Interviewer: The target is SqdX from an unclassified Faecalibacterium, possibly a single domain of it. What chemical problem does this site pose?

Designer: It is a mostly helical surface mixing hydrophobic side chains with charged ones, especially arginines. A binder must cover the former without burying the latter unpaired. Every structure and outcome here is a computed prediction, untested by experiment.

Interviewer: The target sequence is: MTVEDRQKCRAALWHWKLIERQTDPRNLSWAQALRRTAAYYERRDPIRAGILKERYRRHRTEEQVLEELHIGRTTYQKANTDLMSTLAVYAAQEGAL

The starting nanobody, numbered sequentially like the target, is: QVQLVESGGGLVQPGGSLRLSCAASGFTDNDYFVNWYRQVPGQGLEWVTSILIGVFDLYADSVKGRFTVSRDNPKSTVSLQMNSLKPEDTGVYYCMAEELDNTGVEHWGQGTQVTVSS

Co-folded model of the target and the binder:
Amino acid sequence: MTVEDRQKCRAALWHWKLIERQTDPRNLSWAQALRRTAAYYERRDPIRAGILKERYRRHRTEEQVLEELHIGRTTYQKANTDLMSTLAVYAAQEGAL
Amino acid sequence: QVQLVESGGGLVQPGGSLRLSCAASGFTDNDYFVNWYRQVPGQGLEWVTSILIGVFDLYADSVKGRFTVSRDNPKSTVSLQMNSLKPEDTGVYYCMAEELDNTGVEHWGQGTQVTVSS
Repeated sequence: MTVEDRQKCRAALWHWKLIERQTDPRNLSWAQALRRTAAYYERRDPIRAGILKERYRRHRTEEQVLEELHIGRTTYQKANTDLMSTLAVYAAQEGAL
Repeated sequence: QVQLVESGGGLVQPGGSLRLSCAASGFTDNDYFVNWYRQVPGQGLEWVTSILIGVFDLYADSVKGRFTVSRDNPKSTVSLQMNSLKPEDTGVYYCMAEELDNTGVEHWGQGTQVTVSS
């Protein structure tokens, strides 16, 4: 995954709730990719699912997320890289990337 | 230094159109996320629209179909075309840029007044 693709995925994660309210084809593709990403982790990985919820849907600060999930910064950074990689794969499949 | 300057505000009759511009300078690349907000009299700031060029355009429900956000030439300018304006669109319009590098830094313009009145 390129640096540019990671940055685009991060922007989509951050604006997830707004993207869901759009109706144009590109945003529908992003919304579906975001839903698939969340579904992939929901019952498989509570750390990554927790970051999706607390950081990207609730917009809590990084410090609040680390405290809520009881994780360190290194674990958080690895998890975010994984989230962006998974989202990039689904976004490409949906035609958003 | 990063700077944003809004322009194009004015007085217009209901049903009219205005085009706002947000000129950005001091950024080291063209990959930045631009947002438009408005301050409606007696209310807080309201998000209007956002653009990440080549990726997505986002609109609030209240402006969808009437407003279009786009990039103008030169590439450092983002425009907001506002059609079918209503009195409730009256307010001070601000542009705000976010850097994609996740620094959390927000850059705000000074705002431009839009008044929709008979």

How do they meet?

Designer: Mostly through the binder's CDR2, which covers target Ala11, Ala12, His15 and Ile19 and hydrogen-bonds to Gln22, Arg26 and Asn27. Framework Trp47 rests against target Leu18.

Interviewer: What do the binder mutations Phe56Leu, Asp57Met and Tyr59Leu do together?

Designer: Predicted binding is weaker. Phe56 covered target Ala11, Ala12 and Ile19, while its two partners made backbone hydrogen bonds to target Asn27 and Gln22. Losing the ring may matter, but the variant has no reliable placement to inspect.

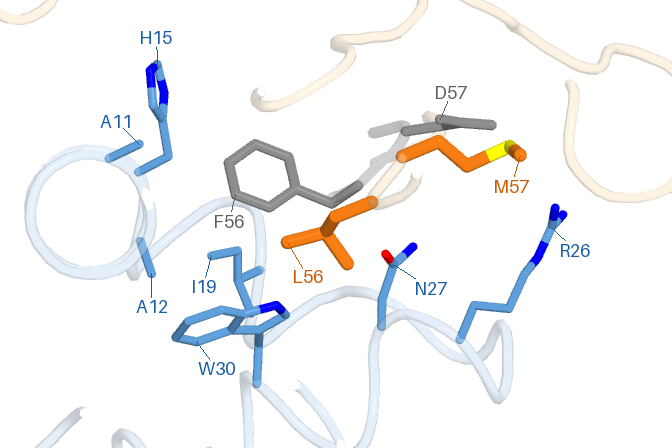
Phe56Leu and Asp57Met near target Ala11, Ile19 and Asn27, with old side chains gray, new ones orange and target residues blue. The close-ups each come from a single predicted structure, whose polar contacts are dashed; the text follows the consensus of the predictions, so the two can differ.

Interviewer: Gly54Ser with Leu58Ser, both in CDR2?

Designer: Predicted affinity is lower, and the docking is uncertain. Gly54 had no lasting contact, but Leu58 lay against target His15, Ile19 and Gln22, a patch that serine is probably too small to cover.

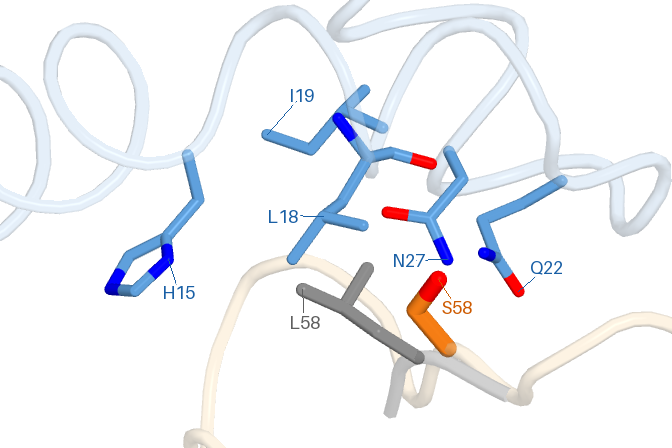
Leu58Ser, overlaid on the earlier pose, near target His15, Ile19 and Gln22.

Interviewer: Gly54Arg with Leu100Val in CDR3?

Designer: Weaker predicted binding, without a dependable pose. Neither original residue consistently touched the target, so contacts don't explain it.

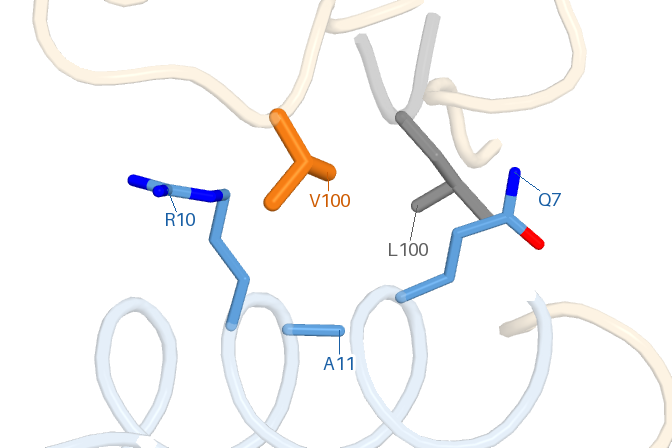
Leu100Val near target Gln7, Arg10 and Ala11.

Interviewer: Phe33Asn in CDR1, with Asp101Glu in CDR3?

Designer: Predicted binding is much stronger, so this becomes the working design. Asp101 had no stable partner, whereas the longer Glu101 forms a salt bridge with target Arg10 and a hydrogen bond to Gln7. Phe33 lay against target His15; Asn33 only grazes Ala11. The binder shifts, bringing its Leu52 and Glu98 onto His15. Neither mutation can take sole credit.

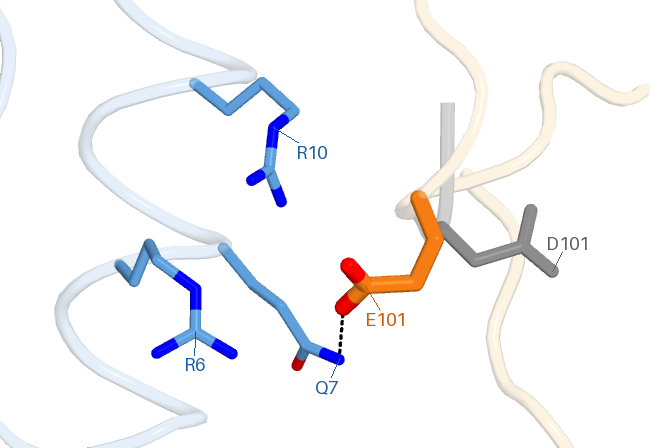
Asp101Glu near target Arg6, Gln7 and Arg10.

Interviewer: From there, Asp31Asn, Ser50Ala and Leu58Ile?

Designer: Predicted affinity falls sharply, and no clear pose emerges. Asp31 and Ser50 were marginal contacts, while Leu58 met target Ile19 and Gln22. Isoleucine branches nearer the backbone and may fit less well.

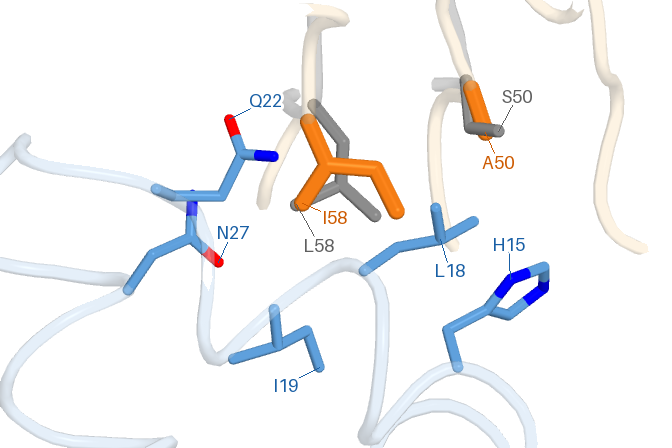
Leu58Ile and Ser50Ala near target His15, Ile19 and Gln22.

Interviewer: Asn35Gln, Asp57Gly and Leu100Phe?

Designer: Much weaker predicted binding. The first two positions only brushed the target, but Leu100 touched target Gln7 and made a backbone hydrogen bond to Arg10. Glycine might loosen CDR2, though the pose is too uncertain to tell.

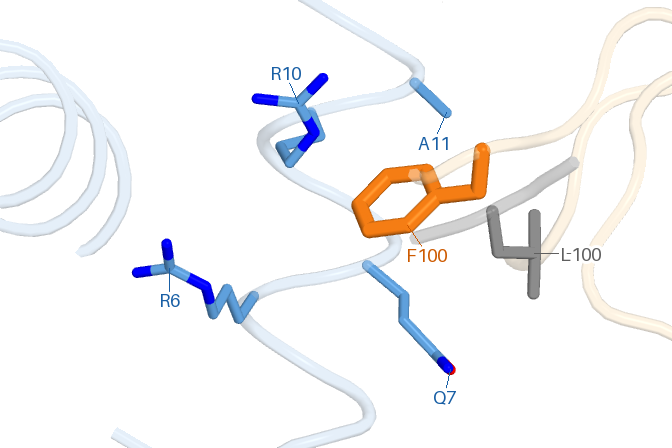
Leu100Phe near target Gln7 and Arg10.

Interviewer: Asn33Arg with Ser50Thr?

Designer: Predicted affinity is far lower, with no trustworthy placement. The original residues just reached target Ala11 and His15, respectively. Larger ones may crowd that helix.

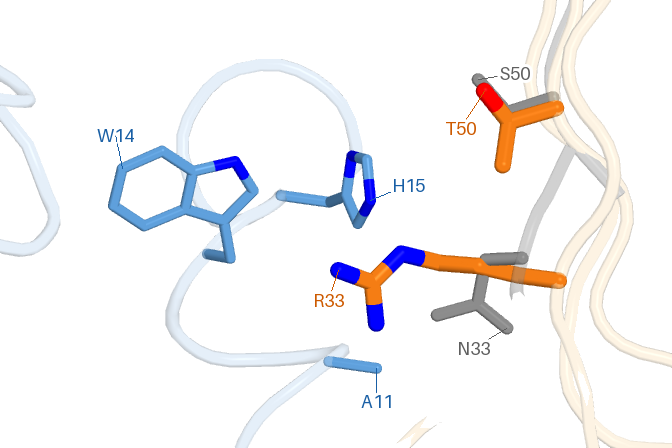
Asn33Arg and Ser50Thr near target Ala11, Trp14 and His15.

Interviewer: What about two aromatics, Leu52Trp and Leu100Tyr?

Designer: Predicted binding is weaker. Trp52 extends leucine's contact with target His15 to Ala11 and Trp14. Tyr100 leaves target Gln7, lies along Arg10 and hydrogen-bonds to Tyr56. But the binder moves, and its Glu98 and Glu101 lose their hydrogen bonds to target His15 and Gln7. The new contacts apparently don't compensate.

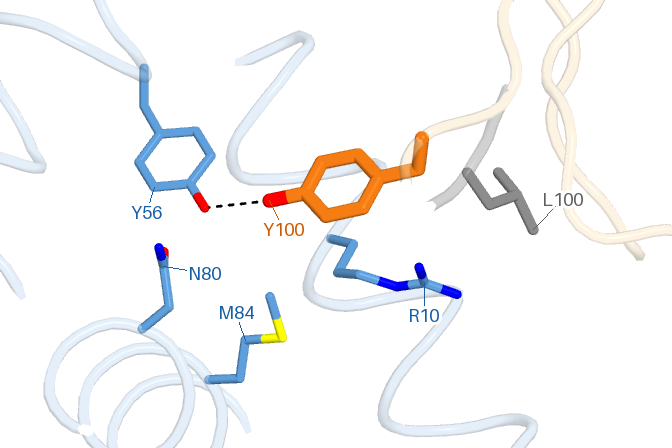
Leu100Tyr near target Arg10 and Tyr56, with the old binder overlaid on the new pose.

Interviewer: Leu58Asn, Glu98Met and Glu101Gln?

Designer: A large drop in predicted affinity, with the docking unresolved. Glutamine cannot keep the salt bridge to target Arg10, methionine gives up the hydrogen bond to His15, and asparagine puts a polar group by Ile19.

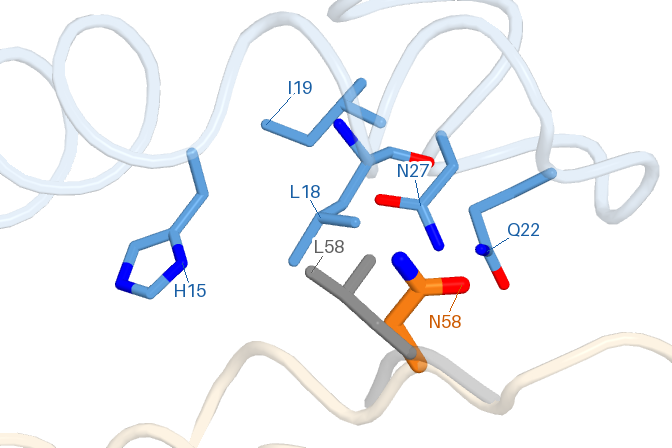
Leu58Asn, overlaid on the earlier pose, near target Ile19 and Gln22.

Interviewer: Asn35Asp with Ile53Leu?

Designer: Predicted binding weakens greatly, and no pose is convincing. The originals only skimmed target His15 and Lys8, so the contacts offer little explanation.

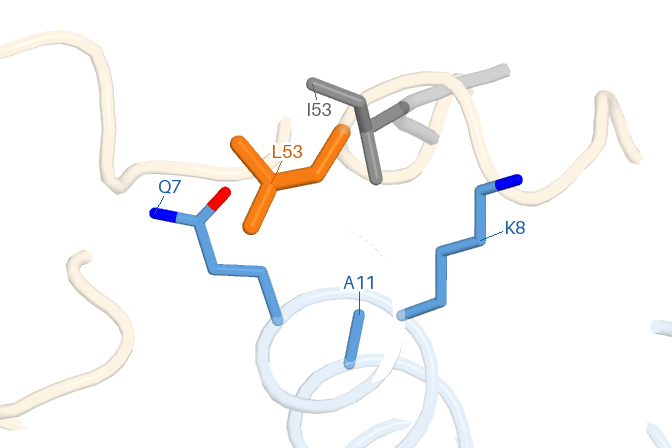
Ile53Leu near target Gln7, Lys8 and Ala11.

Interviewer: Asp31Leu, Leu58Asn and Glu101Tyr?

Designer: Far lower predicted affinity, with an uncertain placement. Asp31 hardly reached target Gln7. The likelier costs are again the lost charge opposite target Arg10 and the lost leucine against Ile19.

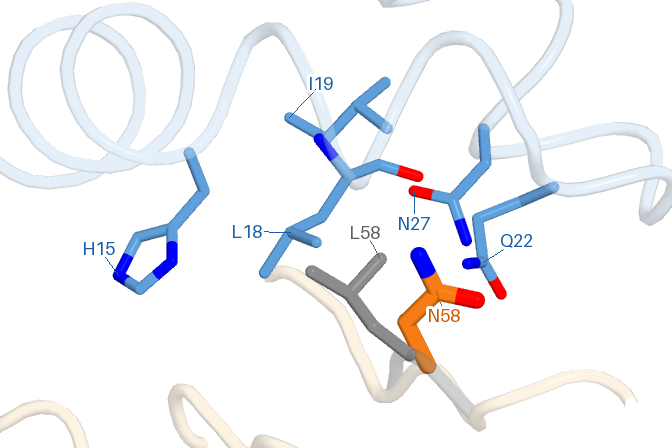
Leu58Asn, superimposed on the earlier pose, beside target His15, Ile19 and Gln22.

Interviewer: Ser50Asn, Phe56Ser and Asp57Ser?

Designer: Predicted binding is much weaker, and the pose is unclear. All three were light contacts, with Phe56 near target Arg26 and Asn27. Its ring may also support CDR2's shape, but that is conjecture.

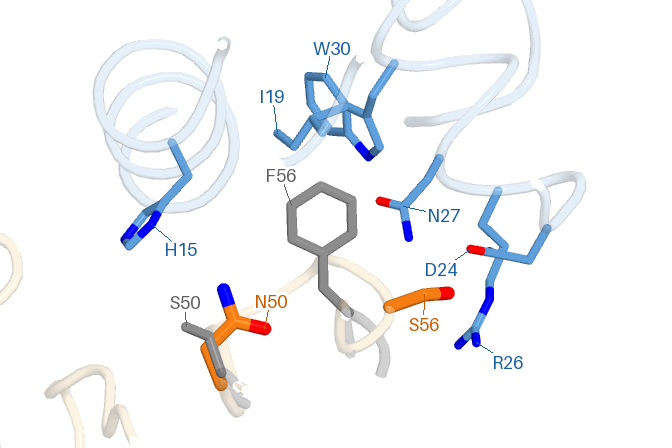
Phe56Ser and Ser50Asn, overlaid on the earlier pose, near target His15, Arg26 and Asn27.

Interviewer: Leu52Lys with Ile53Thr?

Designer: Predicted affinity drops steeply, leaving no reliable pose. Leu52 rested on target His15, and Ile53 grazed Lys8. Lysine could be costly to bury against this positively charged helix.

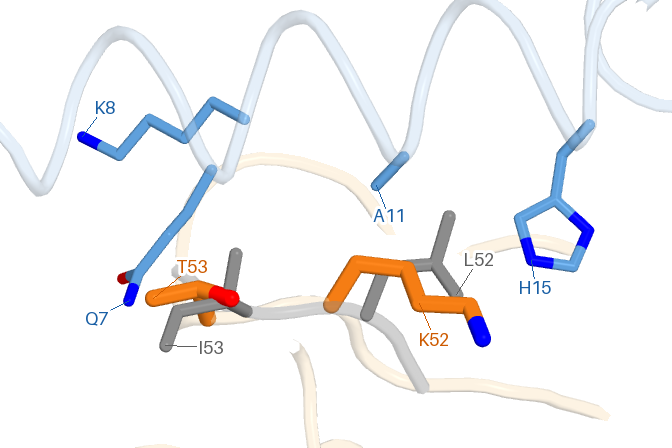
Leu52Lys and Ile53Thr near target Lys8, Ala11 and His15.

Interviewer: Ile53Phe with Leu58Phe?

Designer: Much weaker predicted binding, again with doubtful docking. Rings may be too bulky where Ile53 approached target Lys8 and Leu58 met Ile19 and Gln22.

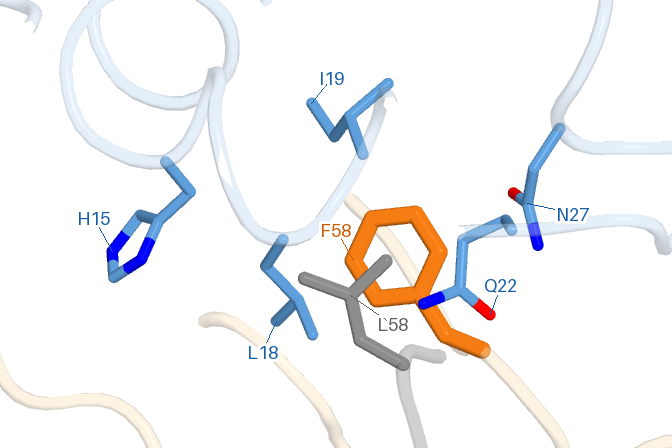
Leu58Phe near target His15, Ile19 and Gln22.

Interviewer: Ser50Thr with Ile53Thr?

Designer: Predicted affinity is much lower. Neither threonine keeps the faint contacts with target His15 and Lys8. Binder Leu52 and Glu98 also leave His15, while Asn33 and Phe56 move onto it, apparently a poor exchange.

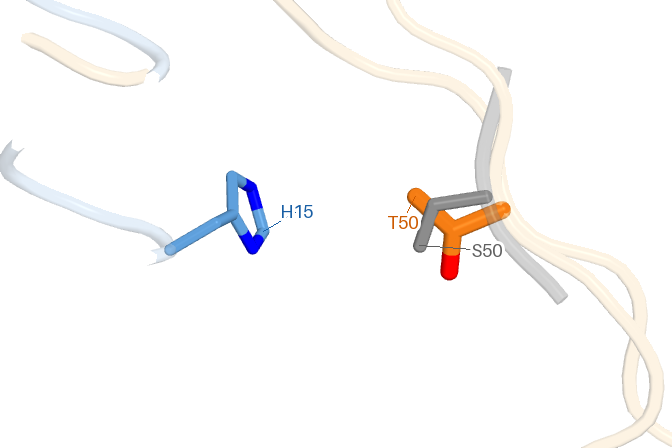
Ser50Thr near target His15.

Interviewer: Leu100Ser and Thr103Gln, both in CDR3?

Designer: Predicted binding strengthens greatly, and both join the working design. Ser100 gives up leucine's contact with target Gln7 but retains the backbone hydrogen bond to Arg10. Gln103 keeps threonine's contacts with target Trp14 and Arg55, and its longer side chain adds a hydrogen bond to Arg10's backbone. Binder Asp31 replaces Glu101 in bonding to Gln7, and Leu52 and Phe56 settle onto target Ala11 and Ala12. The pair may let the whole binder seat better.

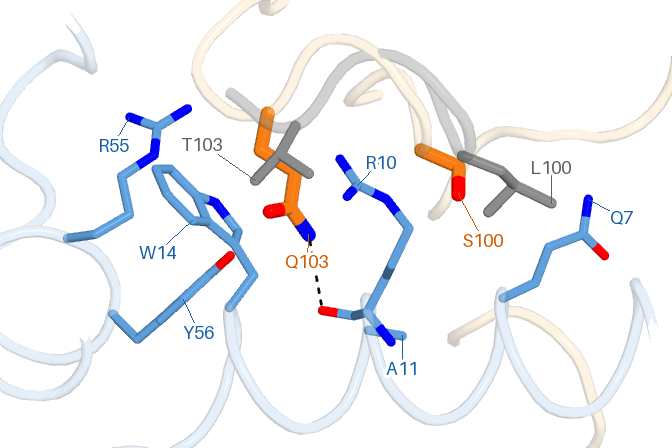
Thr103Gln and Leu100Ser near target Arg10, Trp14 and Arg55.

Interviewer: Val55Asp in CDR2, with Glu106Arg in CDR3?

Designer: Predicted affinity is far lower. Val55 made a backbone hydrogen bond to target Arg26, but Asp55 scarcely reaches it, despite the opposite charge, and binder Gly54 takes over the bond. Position 106 has no lasting contact either way. Binder Leu52, Glu98 and Ser100 also lose contacts along the target helix.

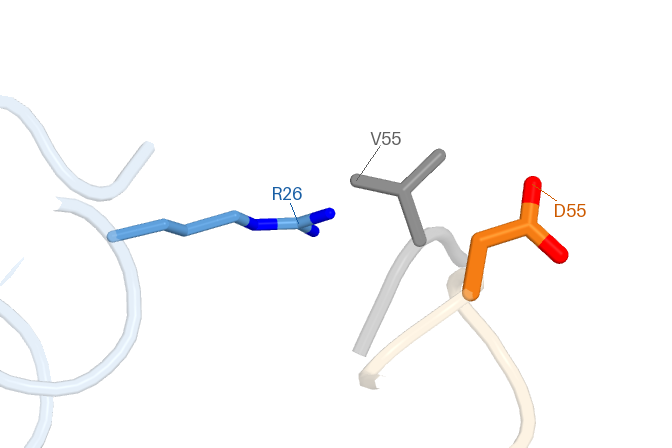
Val55Asp near target Arg26.

Interviewer: Asp57Thr, Glu98Ile and Gly104Asp?

Designer: Predicted binding is stronger, making this the working design. Thr57 preserves the backbone hydrogen bond to target Asn27. Ile98 loses glutamate's bond to His15 and only brushes Trp14. Gly104 was hardly involved, but Asp104 forms a salt bridge with target Arg55, touches Thr61 and hydrogen-bonds to Glu62's backbone. That plausibly outweighs Glu62's nearby negative charge and the two hydrogen bonds binder Gln103 loses, though no mutation is isolated.

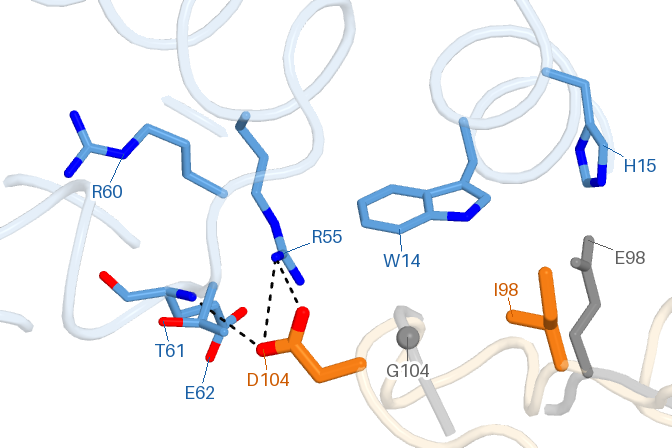
Gly104Asp and Glu98Ile near target Trp14, Arg55, Thr61 and Glu62.

Interviewer: Ser50Ile with Ile53Phe?

Designer: Predicted affinity declines sharply. Ile50 presses on target His15, which serine only skimmed, and Phe53 trades target Gln7 for Lys8, Ala11 and Trp30. However, binder Leu52 loses Ala11, Phe56 loses Ile19, and Thr57 loses its bond to Asn27. The added bulk seems to displace CDR2.

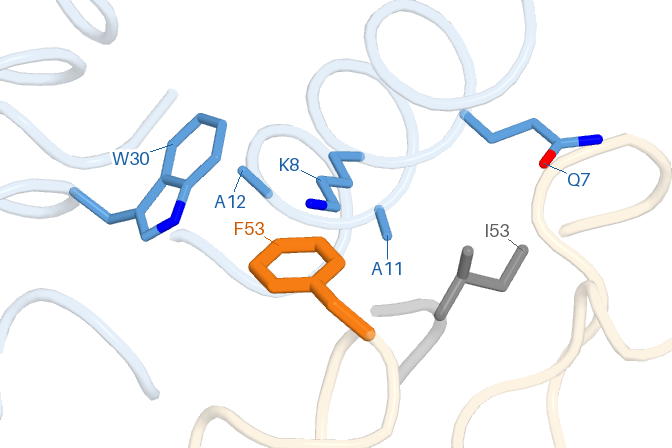
Ile53Phe near target Lys8, Ala11 and Trp30.

Interviewer: Which design is best overall?

Designer: The one carrying Phe33Asn, Asp57Thr, Glu98Ile, Leu100Ser, Asp101Glu, Thr103Gln and Gly104Asp. Its modelled interface is confident, and predicted binding is much stronger than at the start. Its sequence is: QVQLVESGGGLVQPGGSLRLSCAASGFTDNDYNVNWYRQVPGQGLEWVTSILIGVFTLYADSVKGRFTVSRDNPKSTVSLQMNSLKPEDTGVYYCMAIESENQDVEHWGQGTQVTVSS

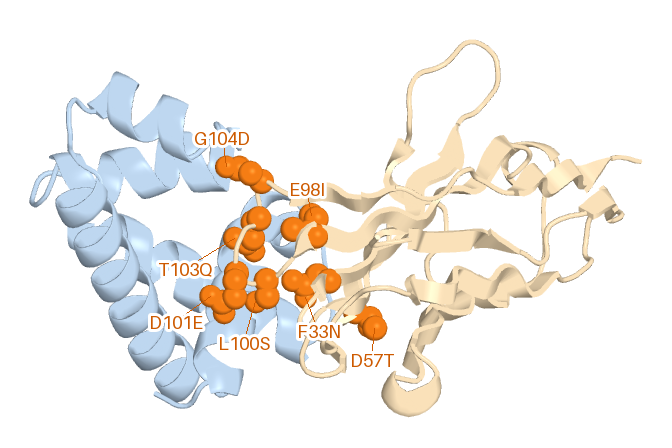
The final complex, with the target pale blue, the binder pale orange and side chains that differ from the start as orange spheres.

Interviewer: So what does this target want from a binder?

Designer: The predictions favor a hydrophobic CDR2 beside a polar, acidic CDR3. Binder Leu52, Phe56 and Leu58 cover target Ala11, Ala12, His15 and Ile19, with Trp47 against Leu18 and backbone hydrogen bonds at binder positions 57 and 59. Binder Glu101 and Asp104 pair with target Arg10 and Arg55, while Gln103 lies against Trp14 and position 100 does well with a small serine.

They disfavor removing the charge at binder position 101, enlarging Ser50, or replacing Leu52, Ile53, Phe56 or Leu58, even where bulkier residues add contacts. Since every mutation comes with others, these preferences are inferences from combinations.